Designing a nanobody against a PepSY domain-containing protein

A binder at this site has to cover greasy helix and strand side chains while also satisfying the polar groups among and beside them. Burying nonpolar surface is generally favorable, but taking water from a polar group costs energy unless a new partner replaces it. The target is a PepSY domain-containing protein from Paracoccaceae, and the binder is a nanobody (VHH). All structures and binding effects described here are computed, not measured.

Target sequence: MTRLLTSLTTFLTIITASAVHAEPNCGPRAAVIAHLADNFGESRQSIGMGQEGRVVEVFASPETGTWTITVTLPNGTTCLVAAGSAFELLAEAPTPGGTES

Starting nanobody: EVQLQESGGGLVQAGGSLRLSCAASGSTNSINKMGWYRQAPGKQREVVAVINVWGNAYYVDSVKGRFTISRDNAKNTVYLQMNSLKPEDTAVYYCNVRFFLPDEPDEWGKGTLVTVSS

Predicted structure:
Amino acid sequence: MTRLLTSLTTFLTIITASAVHAEPNCGPRAAVIAHLADNFGESRQSIGMGQEGRVVEVFASPETGTWTITVTLPNGTTCLVAAGSAFELLAEAPTPGGTES
Amino acid sequence: EVQLQESGGGLVQAGGSLRLSCAASGSTNSINKMGWYRQAPGKQREVVAVINVWGNAYYVDSVKGRFTISRDNAKNTVYLQMNSLKPEDTAVYYCNVRFFLPDEPDEWGKGTLVTVSS
Repeated sequence: MTRLLTSLTTFLTIITASAVHAEPNCGPRAAVIAHLADNFGESRQSIGMGQEGRVVEVFASPETGTWTITVTLPNGTTCLVAAGSAFELLAEAPTPGGTES
Repeated sequence: EVQLQESGGGLVQAGGSLRLSCAASGSTNSINKMGWYRQAPGKQREVVAVINVWGNAYYVDSVKGRFTISRDNAKNTVYLQMNSLKPEDTAVYYCNVRFFLPDEPDEWGKGTLVTVSS
């Protein structure tokens, strides 16, 4: 019993310390957007307001299928959160929340 | 298909300075981050400094205030100005390039030896 609790605590501490060293990938919003357009042909596909005034945007290229998700902070700094390939824009209707008769 | 050419290593006394350079050539348009890692004998390779295409830089705590990373995007070249060198900075320094797309593997230089004598 006591050994298991001690091991869990040590493990959690190690994980927390490792997360402190993550490298940001950020730049001024205009420069980030220009870079995505010029080098990857990516244009904005969607936009949403996140926590604490952050703006979340999805950029993609229909020609290459590449995509990038960005978060823009209130000060105008834009950070790349994720990127990948095989982008697909969907137009799914929400599931109805009631009786349909 | 990026090739990296490092220069600027050598022997220096403690308190001295060196400037490392690394030029990238080939298919350089998808390069995002350039930087320097180091490996001392018997230790794991560790990050020293990294700079992205927009000039945002990261430094390991042990070199903050002493080392400065900079980048010339027109030349695809990254520089590391190393001031106030300590014997603990002795290592092989490797240039590293990271691309925008996550499935492209990093490119690494051959390394340049920096020796800081007491």

Residues are numbered sequentially along each chain, not by an antibody scheme. Every mutation is in the nanobody, and each step is compared with the parent sequence, the best design up to that point.

Step 1. Problem: In CDR1, Asn29 grazes the target's Asn39 and Ser30 grazes its Phe40. What do Asn29→Asp and Ser30→Ala do together? Solution: Predicted affinity decreases sharply, and no reliable pose emerges. The added charge or the lost hydroxyl could be responsible, but such light contacts hardly explain so large an effect.

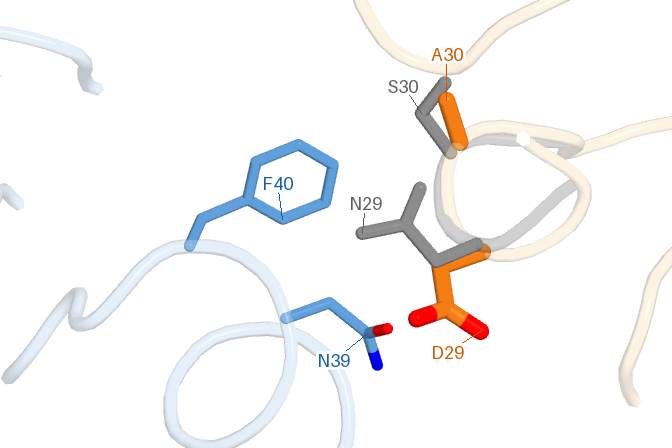
Asn29→Asp and Ser30→Ala by target Asn39 and Phe40, with old side chains gray, new ones orange and target residues blue. Here and below, any dashes link polar atoms that lie close in one sampled model; only those that persist from model to model count as bonds in the text.

Step 2. Problem: Pro102 in CDR3 rests against the target's Ala83. How does Pro102→Thr fare? Solution: The variant ranks lower. Threonine makes no lasting contact, and the nanobody's Tyr58 loses its hold on target Glu23. Proline probably both supplies nonpolar surface and stiffens the loop.

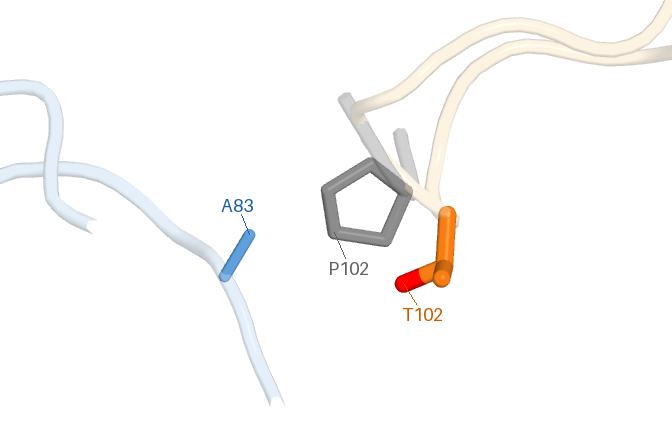
Pro102→Thr beside target Ala83.

Step 3. Problem: Asn32 in CDR1 hydrogen-bonds to target Asn25. Trp54 in CDR2 lies across target Asn25, Cys26, Gly27, Ala31, Val32, His35 and Leu80. What follows from Asn32→Trp with Trp54→Phe? Solution: Predicted affinity falls steeply, with no dependable pose. One mutation replaces a small polar partner with bulk and the other shrinks a broadly packed ring, so either could be the cause.

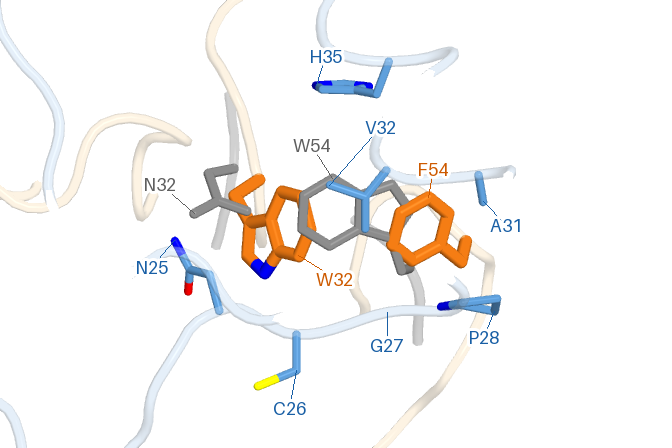
Asn32→Trp and Trp54→Phe near target Asn25, Cys26, Ala31, Val32 and His35.

Step 4. Problem: Asn29 only brushes target Asn39, and Leu101 in CDR3 has no stable contact. What is the effect of Asn29→Arg and Leu101→Phe? Solution: Predicted affinity increases greatly, and this variant becomes the parent sequence. Arg29 lies against Asn39, while Phe101 covers target Phe40, Thr66, Ala83 and Gly84. A flat ring plausibly suits this patch of small side chains beside an aromatic one, although this step alone cannot divide the credit.

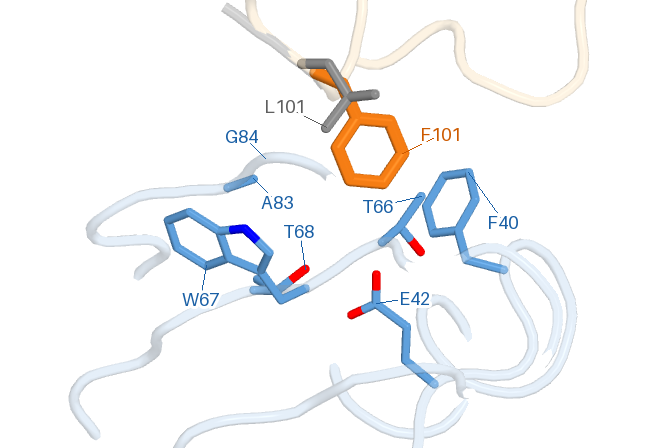
Leu101→Phe among target Phe40, Thr66, Ala83 and Gly84.

Step 5. Problem: Asp106 in CDR3 makes no persistent contact with the target. Does Asp106→Ser matter? Solution: The ranking is essentially unchanged, so the parent sequence stays. Ser106 is no more engaged. The nanobody's Lys33 and Arg98 gain salt bridges to target Glu23, without evident benefit, perhaps because water competes well for these charges.

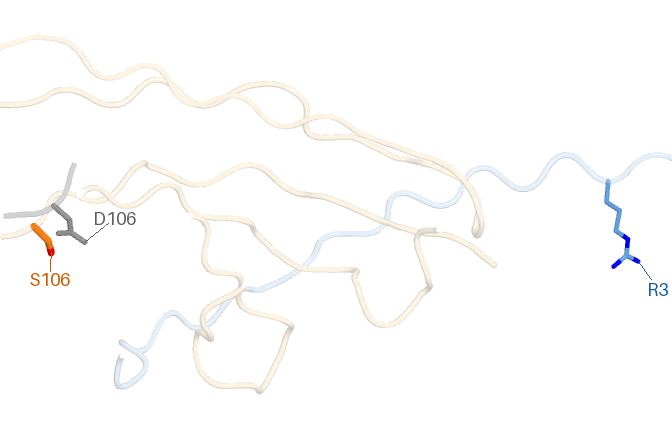
Asp106→Ser, shown with target Arg3.

Step 6. Problem: Arg29 leans on target Asn39, and Phe101 covers target Phe40, Thr66, Ala83 and Gly84. How do Arg29→Asn and Phe101→Gln compare? Solution: The pair ranks far lower, and the nanobody shifts position. Asn29 just reaches Asn39 and Phe40, and Gln101 only skims Thr66, Gly84 and Ser85. A flexible amide is probably a poor substitute for the ring's broad face.

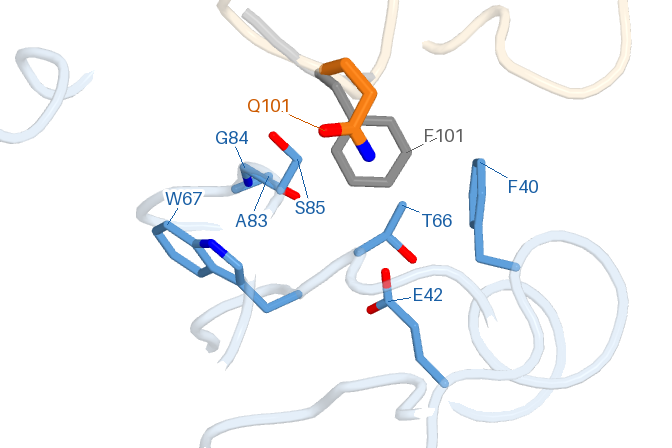
Phe101→Gln near target Phe40, Thr66, Gly84 and Ser85.

Step 7. Problem: In CDR2, Asn56 hydrogen-bonds to the backbone of target Cys26, and Tyr58 sits against target Glu23. What comes of Asn56→Leu and Tyr58→Lys? Solution: Predicted affinity holds about level, and neither mutation is kept. Leu56 packs against Cys26 and Lys58 against Glu23, while the nanobody's Pro102 loses contact with target Ala83. These positions seem tolerant, though opposing effects could be cancelling.

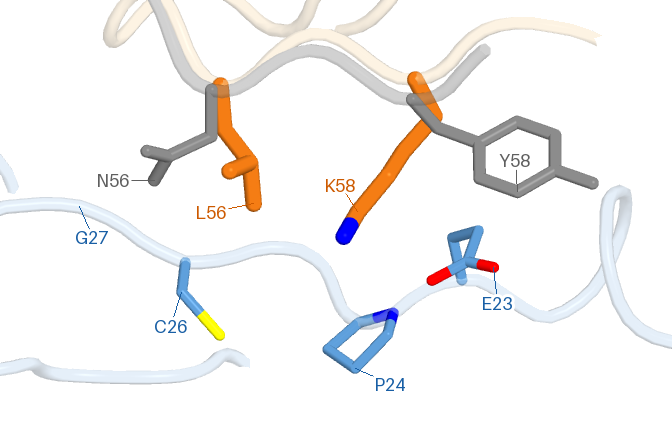
Asn56→Leu and Tyr58→Lys beside target Glu23, Pro24 and Cys26.

Step 8. Problem: Asn52 in CDR2 hydrogen-bonds to target Asn25 and the Cys26 backbone, and Phe101 occupies the patch by target Phe40. What happens with Asn52→His and Phe101→Ile? Solution: A large decrease in predicted affinity follows, and the complex cannot be placed with confidence. Histidine may not fit the amide's bonding geometry, and branched isoleucine lacks a flat face. Their effects cannot be separated.

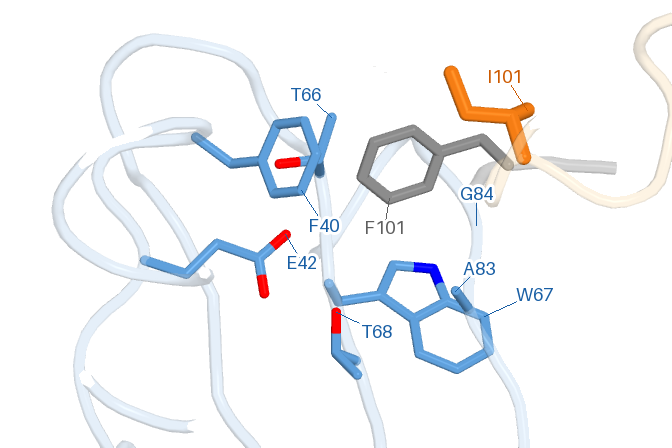
Phe101→Ile by target Phe40, Thr66, Ala83 and Gly84.

Step 9. Problem: Ser30 sits against target Phe40, and Asn52 bonds to target Asn25 and Cys26. Where do Ser30→Leu and Asn52→Gly rank? Solution: They rank far below the parent sequence, without a convincing pose. Glycine has no side chain to make those hydrogen bonds, and leucine may crowd Phe40.

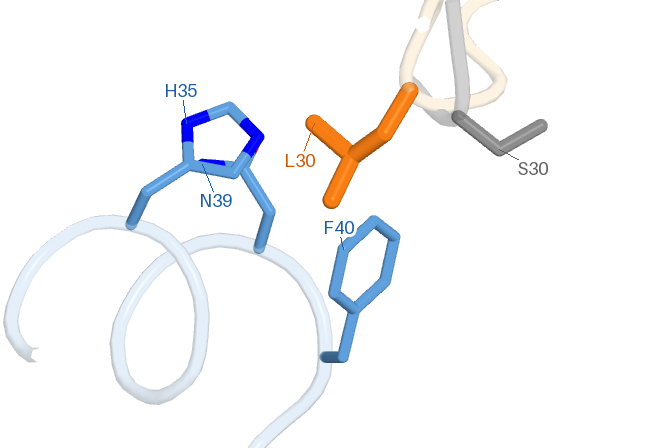
Ser30→Leu near target His35, Asn39 and Phe40.

Step 10. Problem: Arg29 packs against target Asn39. What does Arg29→Asn do alone? Solution: Predicted affinity barely moves, and Arg29 is retained. Asn29 hydrogen-bonds with Asn39 through backbone groups, and the nanobody's Lys33 gains a salt bridge to target Glu23. Since arginine is dispensable, the gain in step 4 and the loss in step 6 most likely belong to position 101.

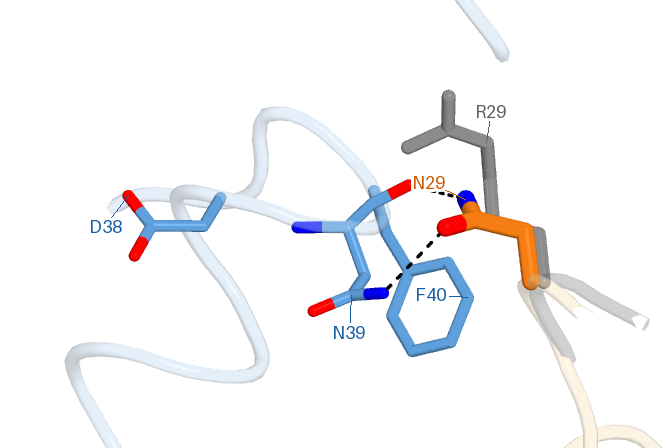
Arg29→Asn beside target Asp38, Asn39 and Phe40.

Step 11. Problem: Asn52 links to target Asn25 and Cys26, whereas Asp106 has no regular partner on the target. What results from Asn52→Gly with Asp106→Leu? Solution: The design ranks much lower and has no trustworthy pose. Position 106 accepted serine, and Gly52 also featured in step 9, so suspicion falls on the loss of Asn52. Leucine's own effect remains untested.

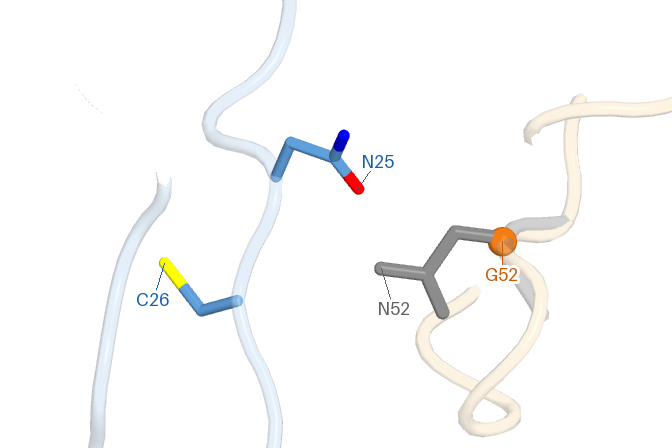
Asn52→Gly next to target Asn25 and Cys26.

Step 12. Problem: Phe101 contacts target Phe40, Thr66, Ala83 and Gly84. How does the site respond to Phe101→Trp? Solution: Predicted affinity decreases. Trp101 keeps all but Gly84, yet the neighboring nanobody residue Phe100 leaves target Leu36, Thr68 and Ala83 and meets His35. The larger ring appears to push its neighbor out of place.

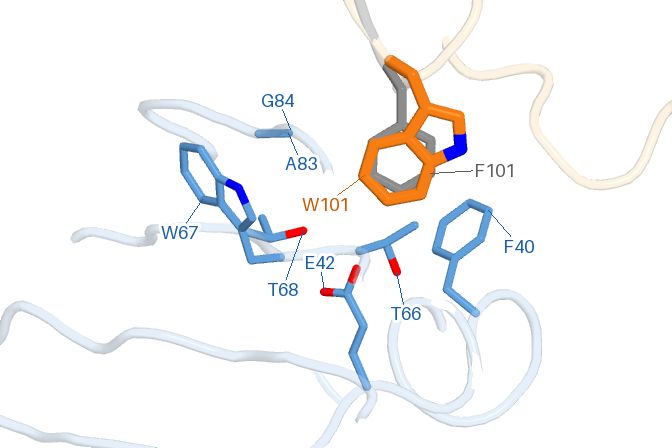
Phe101→Trp among target Phe40, Thr66, Thr68, Ala83 and Gly84.

Step 13. Problem: Lys33 in CDR1 hydrogen-bonds to the backbone of target Glu23 and lies along Asn25, while Phe101 rests by target Phe40. What do Lys33→Ser and Phe101→Asp bring? Solution: Predicted affinity drops a long way, and the pose becomes uncertain. Serine is probably too short to reach, and aspartate would put negative charge on a largely nonpolar patch near target Glu42.

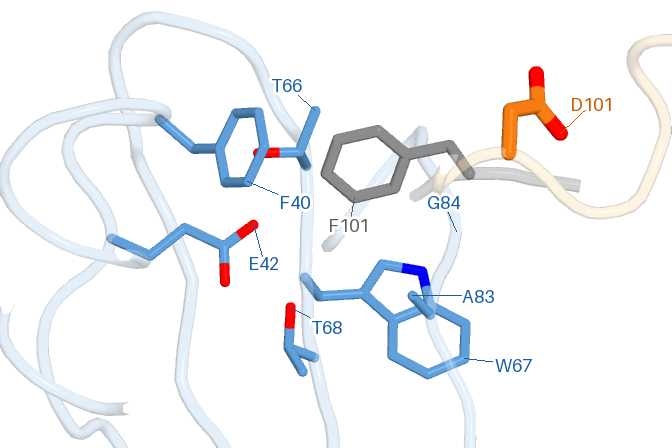
Phe101→Asp near target Phe40, Glu42, Thr66 and Ala83.

Step 14. Problem: Lys33 engages the target's Glu23 backbone and Asn25. What is the effect of Lys33→Gln? Solution: It ranks lower. Gln33 finds no steady partner. The nanobody's Asn52 trades its bond to Asn25 for one to the backbone of target Pro24, which Asn56 now also touches. Lysine's reach and charge may help align this polar network.

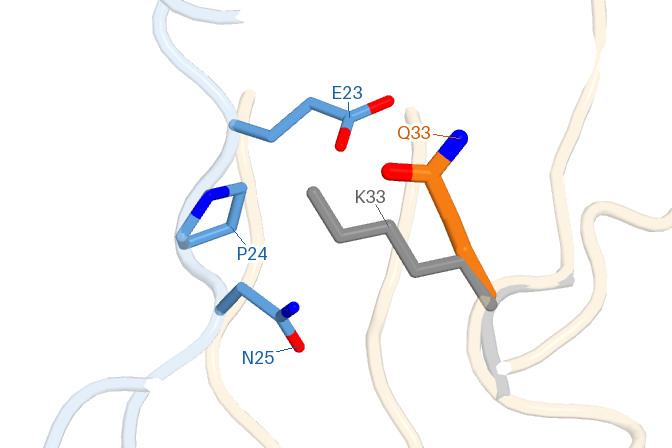
Lys33→Gln beside target Glu23, Pro24 and Asn25.

Step 15. Problem: Phe100 in CDR3 packs against target Leu36, Phe40, Thr68, Leu80 and Ala83. What does Phe100→His do? Solution: Predicted affinity increases, and His100 joins the parent sequence. It still packs against Phe40 and Leu80, and now hydrogen-bonds to Thr68. Giving that hydroxyl a partner, as phenylalanine cannot, apparently outweighs the packing surrendered.

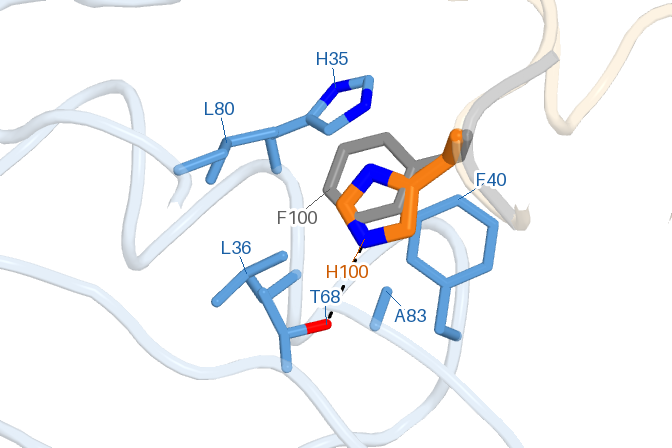
Phe100→His among target Leu36, Phe40, Thr68, Leu80 and Ala83.

Step 16. Problem: Asn32 hydrogen-bonds to target Asn25, and Phe101 spans target Phe40, Thr66, Ala83 and Gly84. How do Asn32→Leu and Phe101→Val fare? Solution: They rank far lower, and the pose moves. Leu32 meets target Leu80, Val101 merely brushes Ala83 and Gly84, and the nanobody's Asn52 loses its bond to Asn25. New contacts from Trp54 to the target's Ala31 backbone and from His100 to Thr68 do not compensate. Both the polar network and the ring's packing seem to suffer.

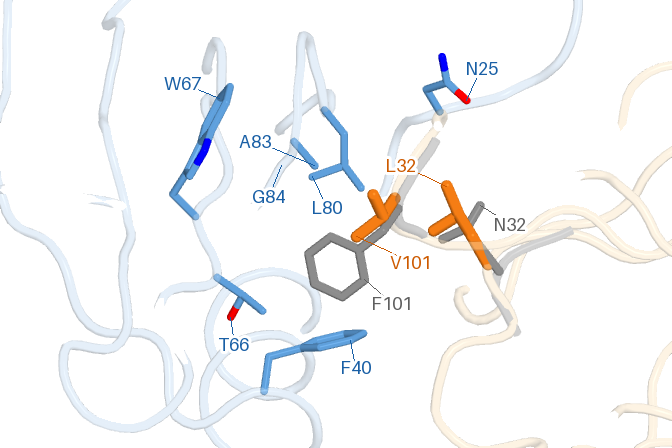
Asn32→Leu and Phe101→Val with target Asn25, Phe40, Leu80, Ala83 and Gly84.

Step 17. Problem: Asn52 bonds to target Asn25 and Cys26, and His100 bonds to target Thr68 while touching Phe40 and Leu80. What follows from Asn52→Tyr and His100→Ile? Solution: Predicted affinity decreases markedly, leaving no credible pose. Tyrosine may be too large for the asparagine's place, and isoleucine's side chain cannot hydrogen-bond. Either might account for the result.

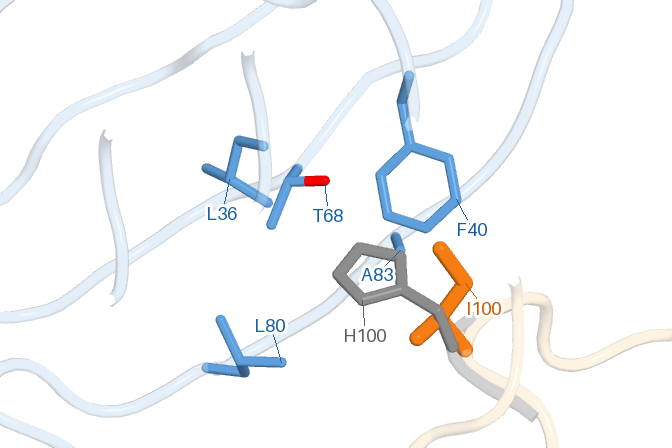
His100→Ile near target Phe40, Thr68 and Leu80.

Step 18. Problem: Arg29 packs against target Asn39 and bonds to its backbone, and Phe101 covers target Phe40, Thr66, Ala83 and Gly84. What about Arg29→Lys with Phe101→Tyr? Solution: The two designs rank about equally, so the parent sequence stands. Lys29 only grazes target Asp38, Asn39 and Phe40. Tyr101 preserves the ring's packing and adds hydrogen bonds to target Glu42 and Thr66, which may simply repay the cost of stripping water from these groups.

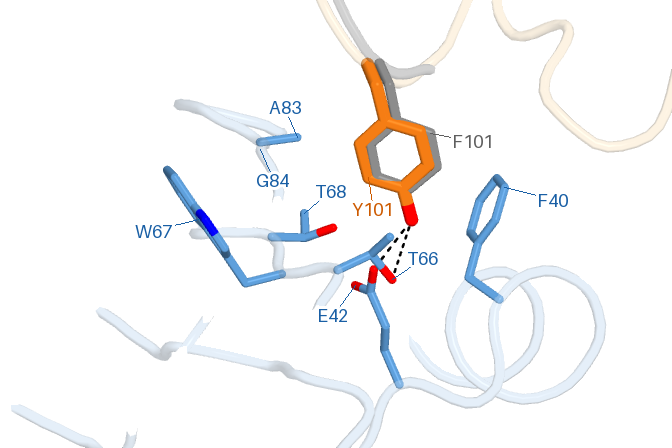
Phe101→Tyr among target Phe40, Glu42, Thr66, Ala83 and Gly84.

The best design overall comes from step 15 and carries Asn29→Arg, Phe100→His and Leu101→Phe. It ranks far higher than the starting nanobody, and its interface is predicted with confidence.

Final nanobody: EVQLQESGGGLVQAGGSLRLSCAASGSTRSINKMGWYRQAPGKQREVVAVINVWGNAYYVDSVKGRFTISRDNAKNTVYLQMNSLKPEDTAVYYCNVRFHFPDEPDEWGKGTLVTVSS

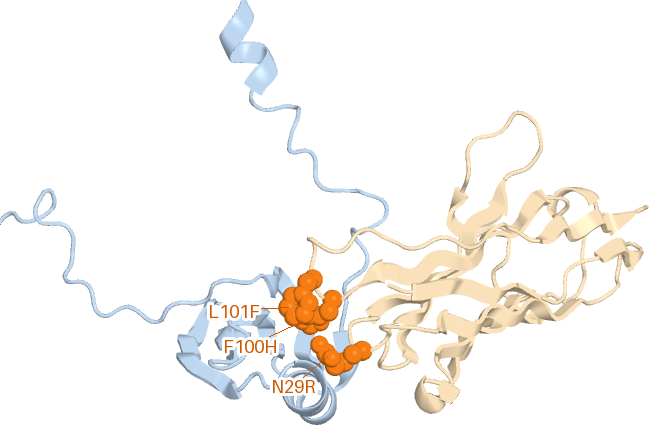
The whole final complex, with the target pale blue, the nanobody pale orange and the side chains that differ from the start as orange spheres.

The predictions favor a nanobody whose CDR3 lays two rings against the target's Phe40. Position 101 suits phenylalanine, or apparently tyrosine, over target Thr66, Ala83 and Gly84. Tryptophan does less well, and every variant that replaces this ring with an aliphatic, amide or acidic side chain ranks far lower, though each carries a second mutation. Position 100 favors histidine, which combines packing with a hydrogen bond to target Thr68, and position 102 favors proline.

Around target Glu23, Asn25 and Cys26, the predictions favor keeping the long, charged Lys33 and the small amides Asn32 and Asn52, with Trp54 spread from this stretch onto the adjacent helix. The evidence for those last three comes only from paired mutations, as does the case for keeping Ser30. Positions 29, 56, 58 and 106 tolerate some substitutions without predicted gain. The main things to avoid are disturbing the hydrogen bonds to target Asn25 and losing or oversizing the ring at nanobody position 101.